# A nanobody against a DUF4351 domain-containing protein

The target was a DUF4351 domain-containing protein from Nostocaceae, or possibly one domain of it: MHIVTNWMEEGIEQGRRQGFELGINRGIEREKKLIVHLIKKKLGTIDAELETQIISLNLNVVERLAEATFDFSTVEDLRNWLDNL

The starting binder was a nanobody (VHH): QVQLVESGGGLVQAGGSLRLSCAASGSISGIINMGWYRQAPGKQRELVATIWNFGKIFYADSVKGRFTISRDNAKNTVYLQMNSLKPEDTAVYYCRHLKNTDDDAVGYWGQGTQVTVSS

A model of the two together, with the target as the first chain:
Amino acid sequence: MHIVTNWMEEGIEQGRRQGFELGINRGIEREKKLIVHLIKKKLGTIDAELETQIISLNLNVVERLAEATFDFSTVEDLRNWLDNL
Amino acid sequence: QVQLVESGGGLVQAGGSLRLSCAASGSISGIINMGWYRQAPGKQRELVATIWNFGKIFYADSVKGRFTISRDNAKNTVYLQMNSLKPEDTAVYYCRHLKNTDDDAVGYWGQGTQVTVSS
């Protein structure tokens, strides 16, 4: 068995793993951007700090926020929800 | 668990300066945002300044140019330098840190420190 002959396979698998992780992260960021867009359609303009907070949270939290947004009437409802995390 | 300890509040005359400190301890890995909020009597709590783990800083328009947020990573401490203070800055100031966990996010709040600006 030749350990040297396997280094190329290890490099390819590491590259494949990194590409899969990048693809997942792009999908997560795209879903968050869609959720932010939908929130803006319901509530109007939200400030940059609020938007930054939403996109920086874990996706699970952003999905819970998306569900909660059905019950929001104002941007203050959004801010209160985020402040009570 | 994250514990936040605020200090530096007090009484100061208009035009004066104060520096607030917020020391964090406990499970501080995963904190993504550190900041200051304030609440004046009869008003809703409002954002004053935040700093993100990737370095971006936000200020409320009312404090831009007068307040500076900074951090000392070695001491796990975030600061708010407040210059050119006005009576309108009178409030209880709260430190807040936001932490991502594996499948959740948690906000931690300090107990608050009173800032009173007299004319």

Residues were numbered sequentially along each chain, not by an antibody scheme. Every structure and outcome came from computing and comparing predicted interfaces, not from measurement.

The site had three parts. A helical face bearing target A48, E49, T52, Q53 and S56 met the binder's I32, L47, W52 and F58. The target's L57–N58 loop, with V61 and R64 on the next helix, lay against CDR3. The target's C-terminal L82, D83 and L85 offered backbone hydrogen bonds to binder R96, W109 and G107, respectively.

Each mutant was made from, and compared with, the best design so far, called the reference. Its swaps were carried forward only if it became the new reference.

## 1. D104→L

In CDR3, D104 formed a salt bridge with target R64 and a backbone hydrogen bond to target N58. With leucine there, the binder was predicted to bind less readily. No reliable pose emerged, but leucine cannot pair with arginine's charge, so the missing salt bridge was a plausible cause.

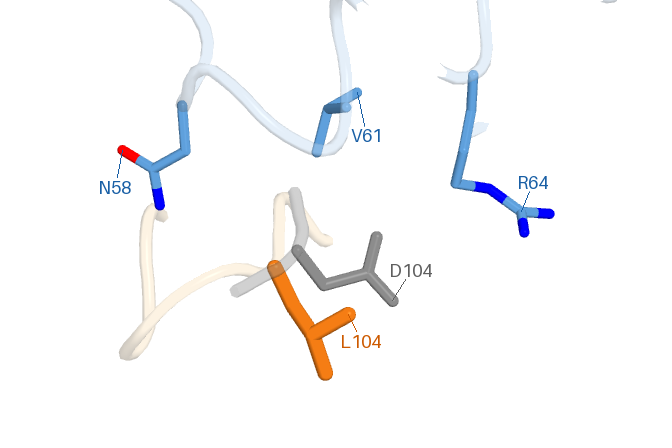
D104→L is shown near target N58, V61 and R64, with the old side chain gray, the new one orange and target residues blue. Throughout, dashed lines are the polar contacts of just the one model drawn; some don't hold up in repeat predictions, and the text doesn't count them.

## 2. F54→T, R96→K and D103→Y

R96 in CDR3 hydrogen-bonded to target Q53 and the L82 backbone, and rested against D83. F54 in CDR2 only grazed target T52 and S56, as D103 in CDR3 grazed target N58, N60 and R64. Here the swaps lowered predicted binding. The pose was uncertain. Lysine may have failed to reproduce arginine's spread of hydrogen bonds, although no swap was isolated.

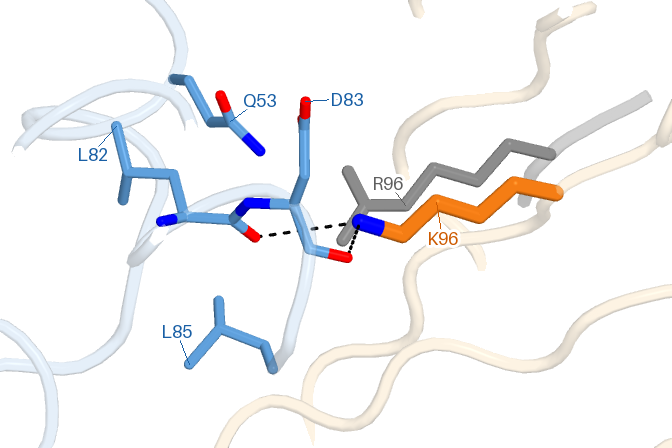
R96→K is shown with target Q53, L82, D83 and L85.

## 3. G107→D

G107, late in CDR3, shared a backbone-to-backbone hydrogen bond with target L85. According to the prediction, aspartate made the binder far worse at holding the target. The complex could not be placed with confidence. Such a close approach of two backbones probably left little room for a side chain.

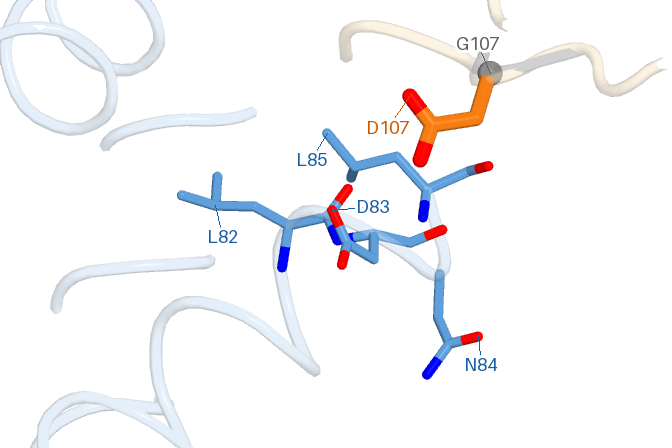
G107→D is overlaid on the reference pose, with target L82, D83, N84 and L85.

## 4. L98→F, T101→E and D103→F

Within CDR3, L98 lay against target Q53 and L57, the T101 backbone bonded to target N58, and D103 skimmed target N58, N60 and R64. This mutant was expected to bind much less readily. It gave no dependable contacts, and the effect of two bulky rings could not be separated from that of the relocated negative charge.

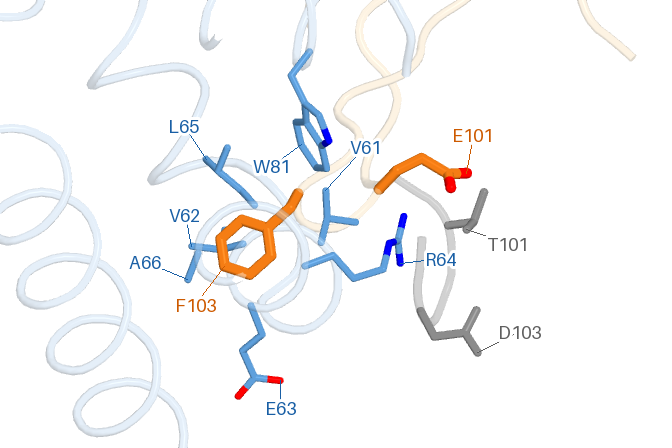
D103→F and T101→E are overlaid on the reference pose, with target V61, E63, R64 and W81 among the residues drawn.

## 5. L98→R, V106→T and G107→Y

Binder L98 touched target Q53 and L57, while V106 brushed target L85 and G107 bonded to its backbone. Here the swaps sharply lowered modelled binding. No trustworthy pose resulted. Losing glycine had already proved costly, and a charge beside target L57 may have added to the penalty, but their shares were unknown.

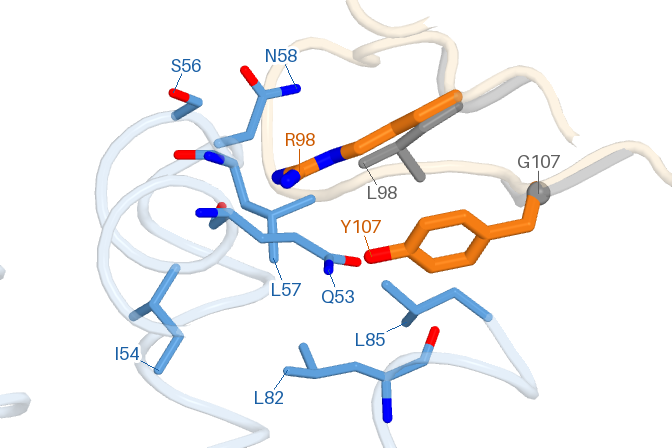
L98→R and G107→Y are overlaid on the reference pose, near target residues including Q53, L57, L82 and L85.

## 6. F54→N

F54 in CDR2 made only glancing contact with target T52 and S56. In the prediction, asparagine made the binder better at holding the target, and this mutant became the reference. N54 had no persistent target contact, so no new bond explained the gain. A small polar residue may simply have suited this peripheral position.

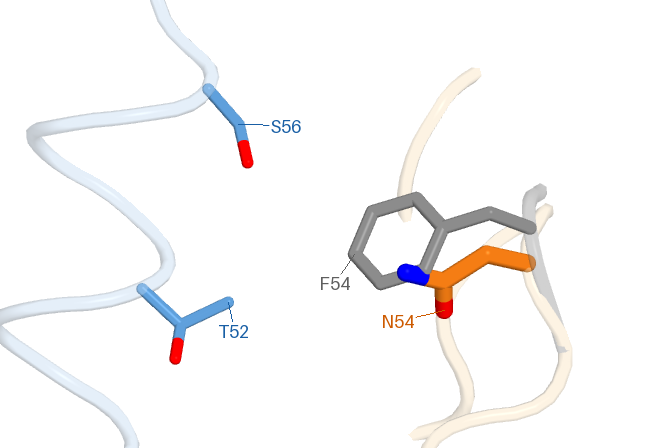
F54→N is shown with target T52 and S56.

## 7. T50→W

T50 in CDR2 just reached target E49. Carrying tryptophan, the binder was predicted to bind far less readily. Its placement was unresolved. The large indole probably did not fit where threonine had sat close to the target helix.

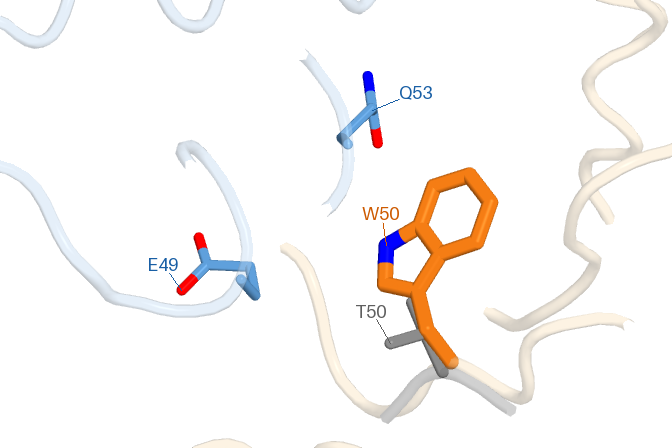
T50→W is shown with target E49 and Q53.

## 8. D103→E

In the reference, binder D103 lightly touched target N58, N60 and V61. Here the swap kept computed binding about steady and was not retained. E103 grazed the same residues and target R64 as well, apparently too loosely for its extra reach to matter.

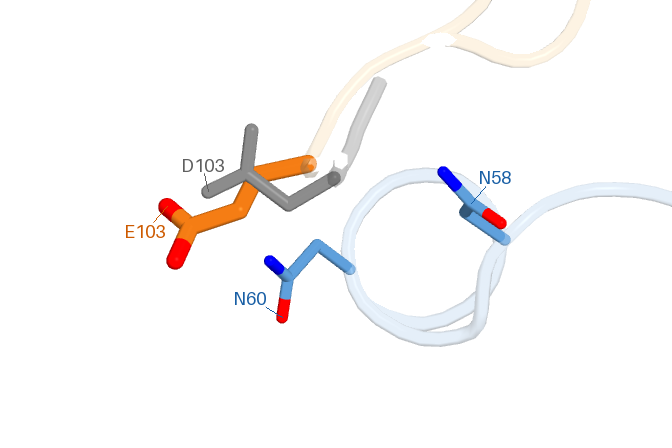
D103→E is shown with target N58 and N60.

## 9. D104→E

Binder D104 paired with target R64 while its backbone bonded to target N58. According to the prediction, glutamate made the binder worse at holding the target. The salt bridge survived, but the backbone bond disappeared, as did a bond from binder N100 to the target N58 backbone. The extra methylene probably displaced the loop. Together with D104→L, this suggested that both charge and length mattered.

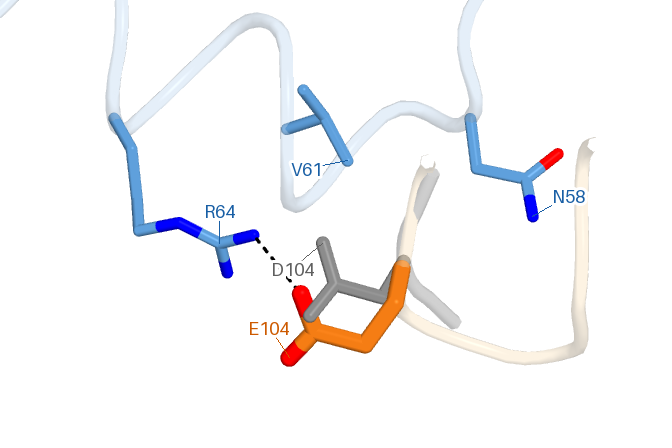
D104→E is shown with target N58, V61 and R64.

## 10. N33→L, M34→R and N53→D

N33 in CDR1 brushed target E49, whereas M34 in CDR1 and N53 in CDR2 had no lasting target contact. With all three swaps, the binder was predicted to bind more readily, and it became the reference.

L33 still only brushed target E49, and R34 and D53 remained without steady partners. The gains lay in CDR3: R96 added a salt bridge to target D83 and a hydrogen bond to its backbone, and binder L98 reached target L85. The effect seemed indirect and could not be assigned to one swap.

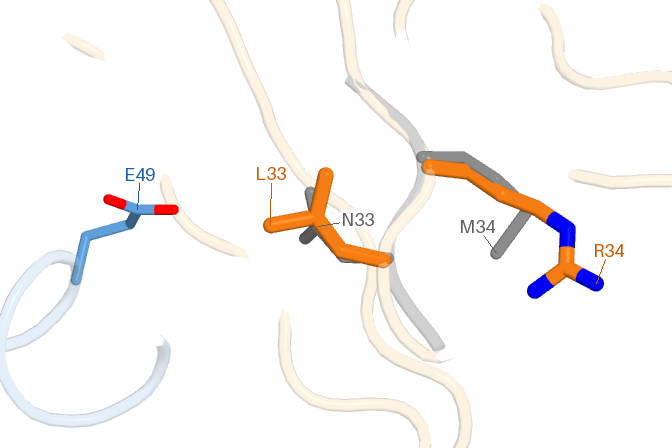
N33→L and M34→R are shown with target E49.

## 11. W52→P

W52 in CDR2 lay across target T52, Q53 and S56. Here proline left predicted binding roughly unchanged, and the reference stood. P52 made no stable contact, binder L47 left target E49, and binder F58 left target A48 and T52. In exchange, binder L33 settled against target Q53, and framework Y37 touched and hydrogen-bonded to target D83. The gains apparently offset the losses.

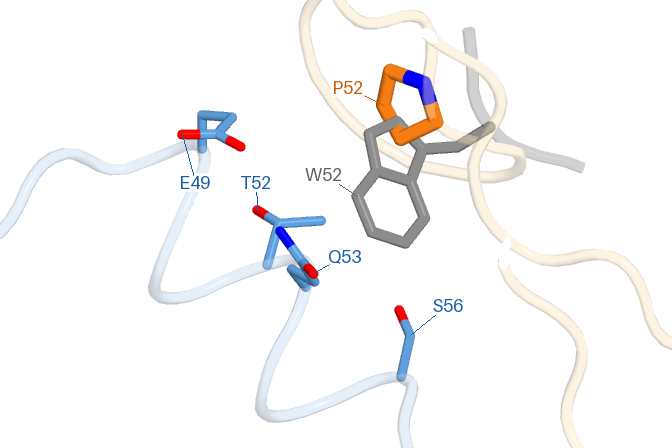
W52→P is shown with target E49, T52, Q53 and S56.

## 12. T101→E

T101 in CDR3 bonded to target N58 through its backbone. As modelled, glutamate made the binder much worse at holding the target. No reliable pose was available to explain this. Another acid just before binder D102, D103 and D104 may have distorted the loop, which might also have contributed in mutant 4.

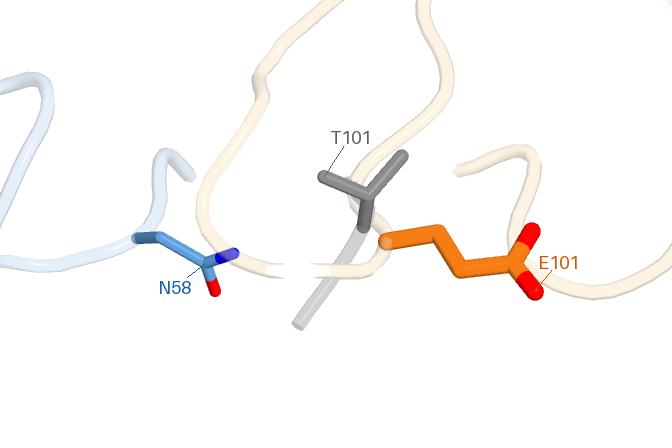
T101→E is overlaid on the reference pose, with target N58.

## 13. I32→E, F58→Y and G107→L

I32 in CDR1 rested on target S56, F58 in CDR2 covered target A48, E49 and T52, and binder G107 bonded to the target L85 backbone. This mutant was expected to bind far less readily. Its contacts were uncertain. The result fitted the earlier replacements of G107, although the other swaps could have contributed.

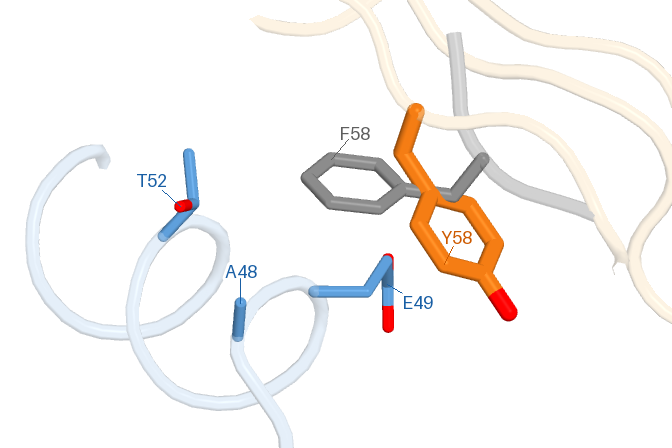
F58→Y is shown with target A48, E49 and T52.

## 14. I32→M, L98→A and N100→R

Binder I32 touched target S56, and binder L98 nestled among target Q53, L57 and L85. N100 in CDR3 lay against target L57 and N58 and bonded to the S56 and N58 backbones. Here the swaps greatly lowered predicted binding. No clear pose emerged. Alanine may have left a cavity, and arginine may have overshot asparagine's partners, but neither was tested alone.

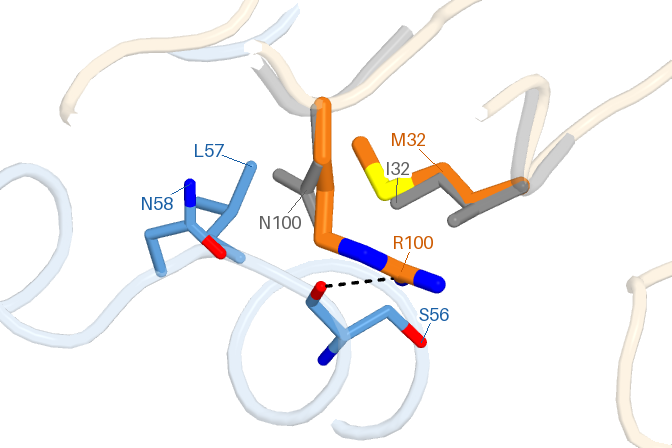
N100→R and I32→M are shown with target S56, L57 and N58.

## 15. I32→M, W52→D and F58→Y

All three binder residues met the target's helical face: I32 at S56, W52 at T52, Q53 and S56, and F58 at A48, E49 and T52. According to the prediction, the swaps made the binder far worse at holding the target. The pose was doubtful. Since proline had been tolerated at 52, losing the ring seemed an insufficient explanation. Repulsion between D52 and target E49 was possible, as was harm from the other swaps.

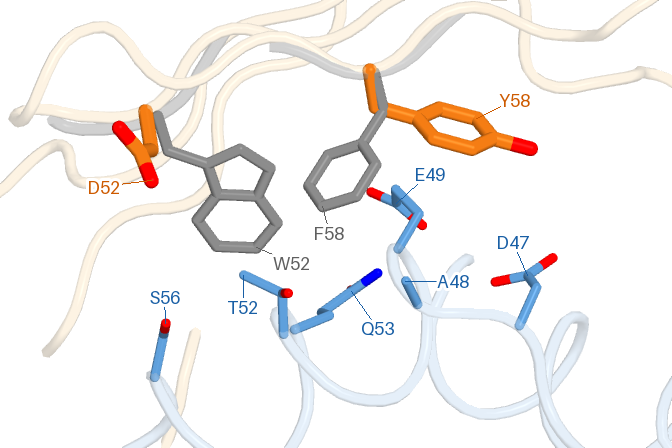
F58→Y and W52→D are overlaid on the reference pose, with target D47, A48, E49, T52, Q53 and S56.

## 16. W52→F

The indole of binder W52 spanned target T52, Q53 and S56. With phenylalanine, the binder was predicted to bind far more readily, and it became the reference.

F52 lay against target E49, T52 and Q53. Binder T50 now touched and hydrogen-bonded to target E49, and binder L33 met target Q53, as it had with proline. The smaller ring probably let its neighbours approach the helix while preserving packing that proline had given up.

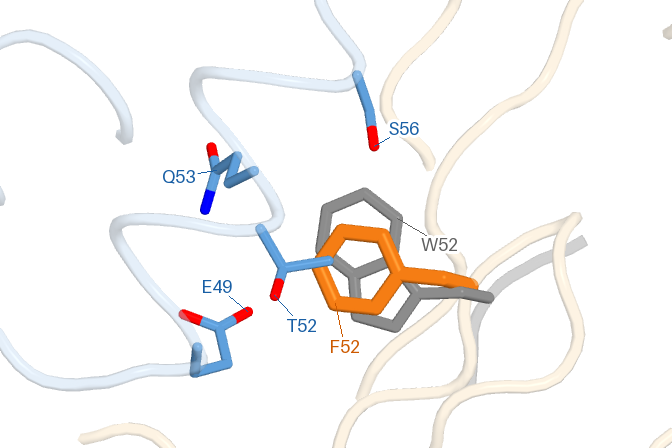
W52→F is shown with target E49, T52, Q53 and S56.

## 17. D102→Q

D102 in CDR3 made a backbone hydrogen bond to target N58. Here glutamine kept predicted binding about steady and was not adopted. Q102 made the same bond, which suggested that this position did not need a charge.

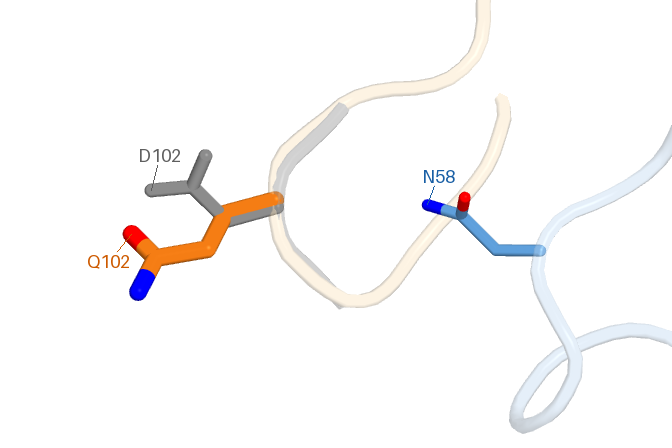
D102→Q is shown with target N58.

## What the target wanted from a binder

The best design was mutant 16, carrying N33→L, M34→R, W52→F, N53→D and F54→N. Its interface was confidently modelled, and its predicted binding far exceeded that of the start.

Its sequence was: QVQLVESGGGLVQAGGSLRLSCAASGSISGIILRGWYRQAPGKQRELVATIFDNGKIFYADSVKGRFTISRDNAKNTVYLQMNSLKPEDTAVYYCRHLKNTDDDAVGYWGQGTQVTVSS

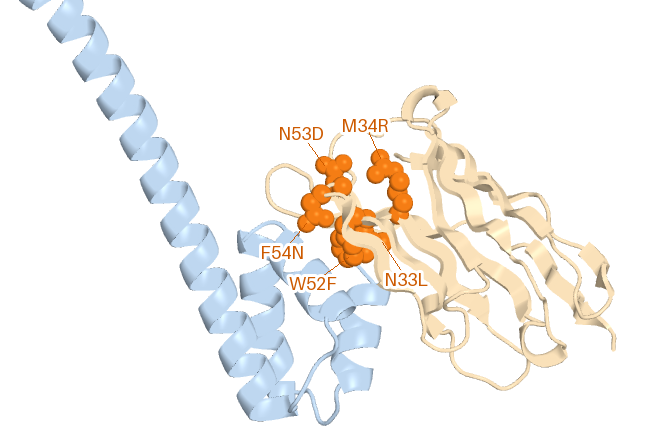
The final complex is shown with the target pale blue, the binder pale orange and the side chains that differ from the start as orange spheres.

On the target's helical face, the predictions favored moderately sized hydrophobic side chains, above all phenylalanine at binder position 52, surrounded by I32, L33, L47 and F58. A small hydrogen-bonding residue, binder T50, suited target E49, and asparagine was preferred to phenylalanine at binder position 54.

Around target N58, they favored a CDR3 that kept its backbone hydrogen bonds, with asparagine at 100, threonine at 101 and a short acid at 104 facing target R64. Binder positions 102 and 103 tolerated glutamine and glutamate, respectively. At the target's C-terminus, the favored design kept glycine at 107, supported by binder R96, L98 and W109, although these three were never changed alone.

The predictions argued against tryptophan at binder position 50, glutamate at 101, a longer acid or a hydrophobic residue at 104 and, as far as tested, any side chain at 107.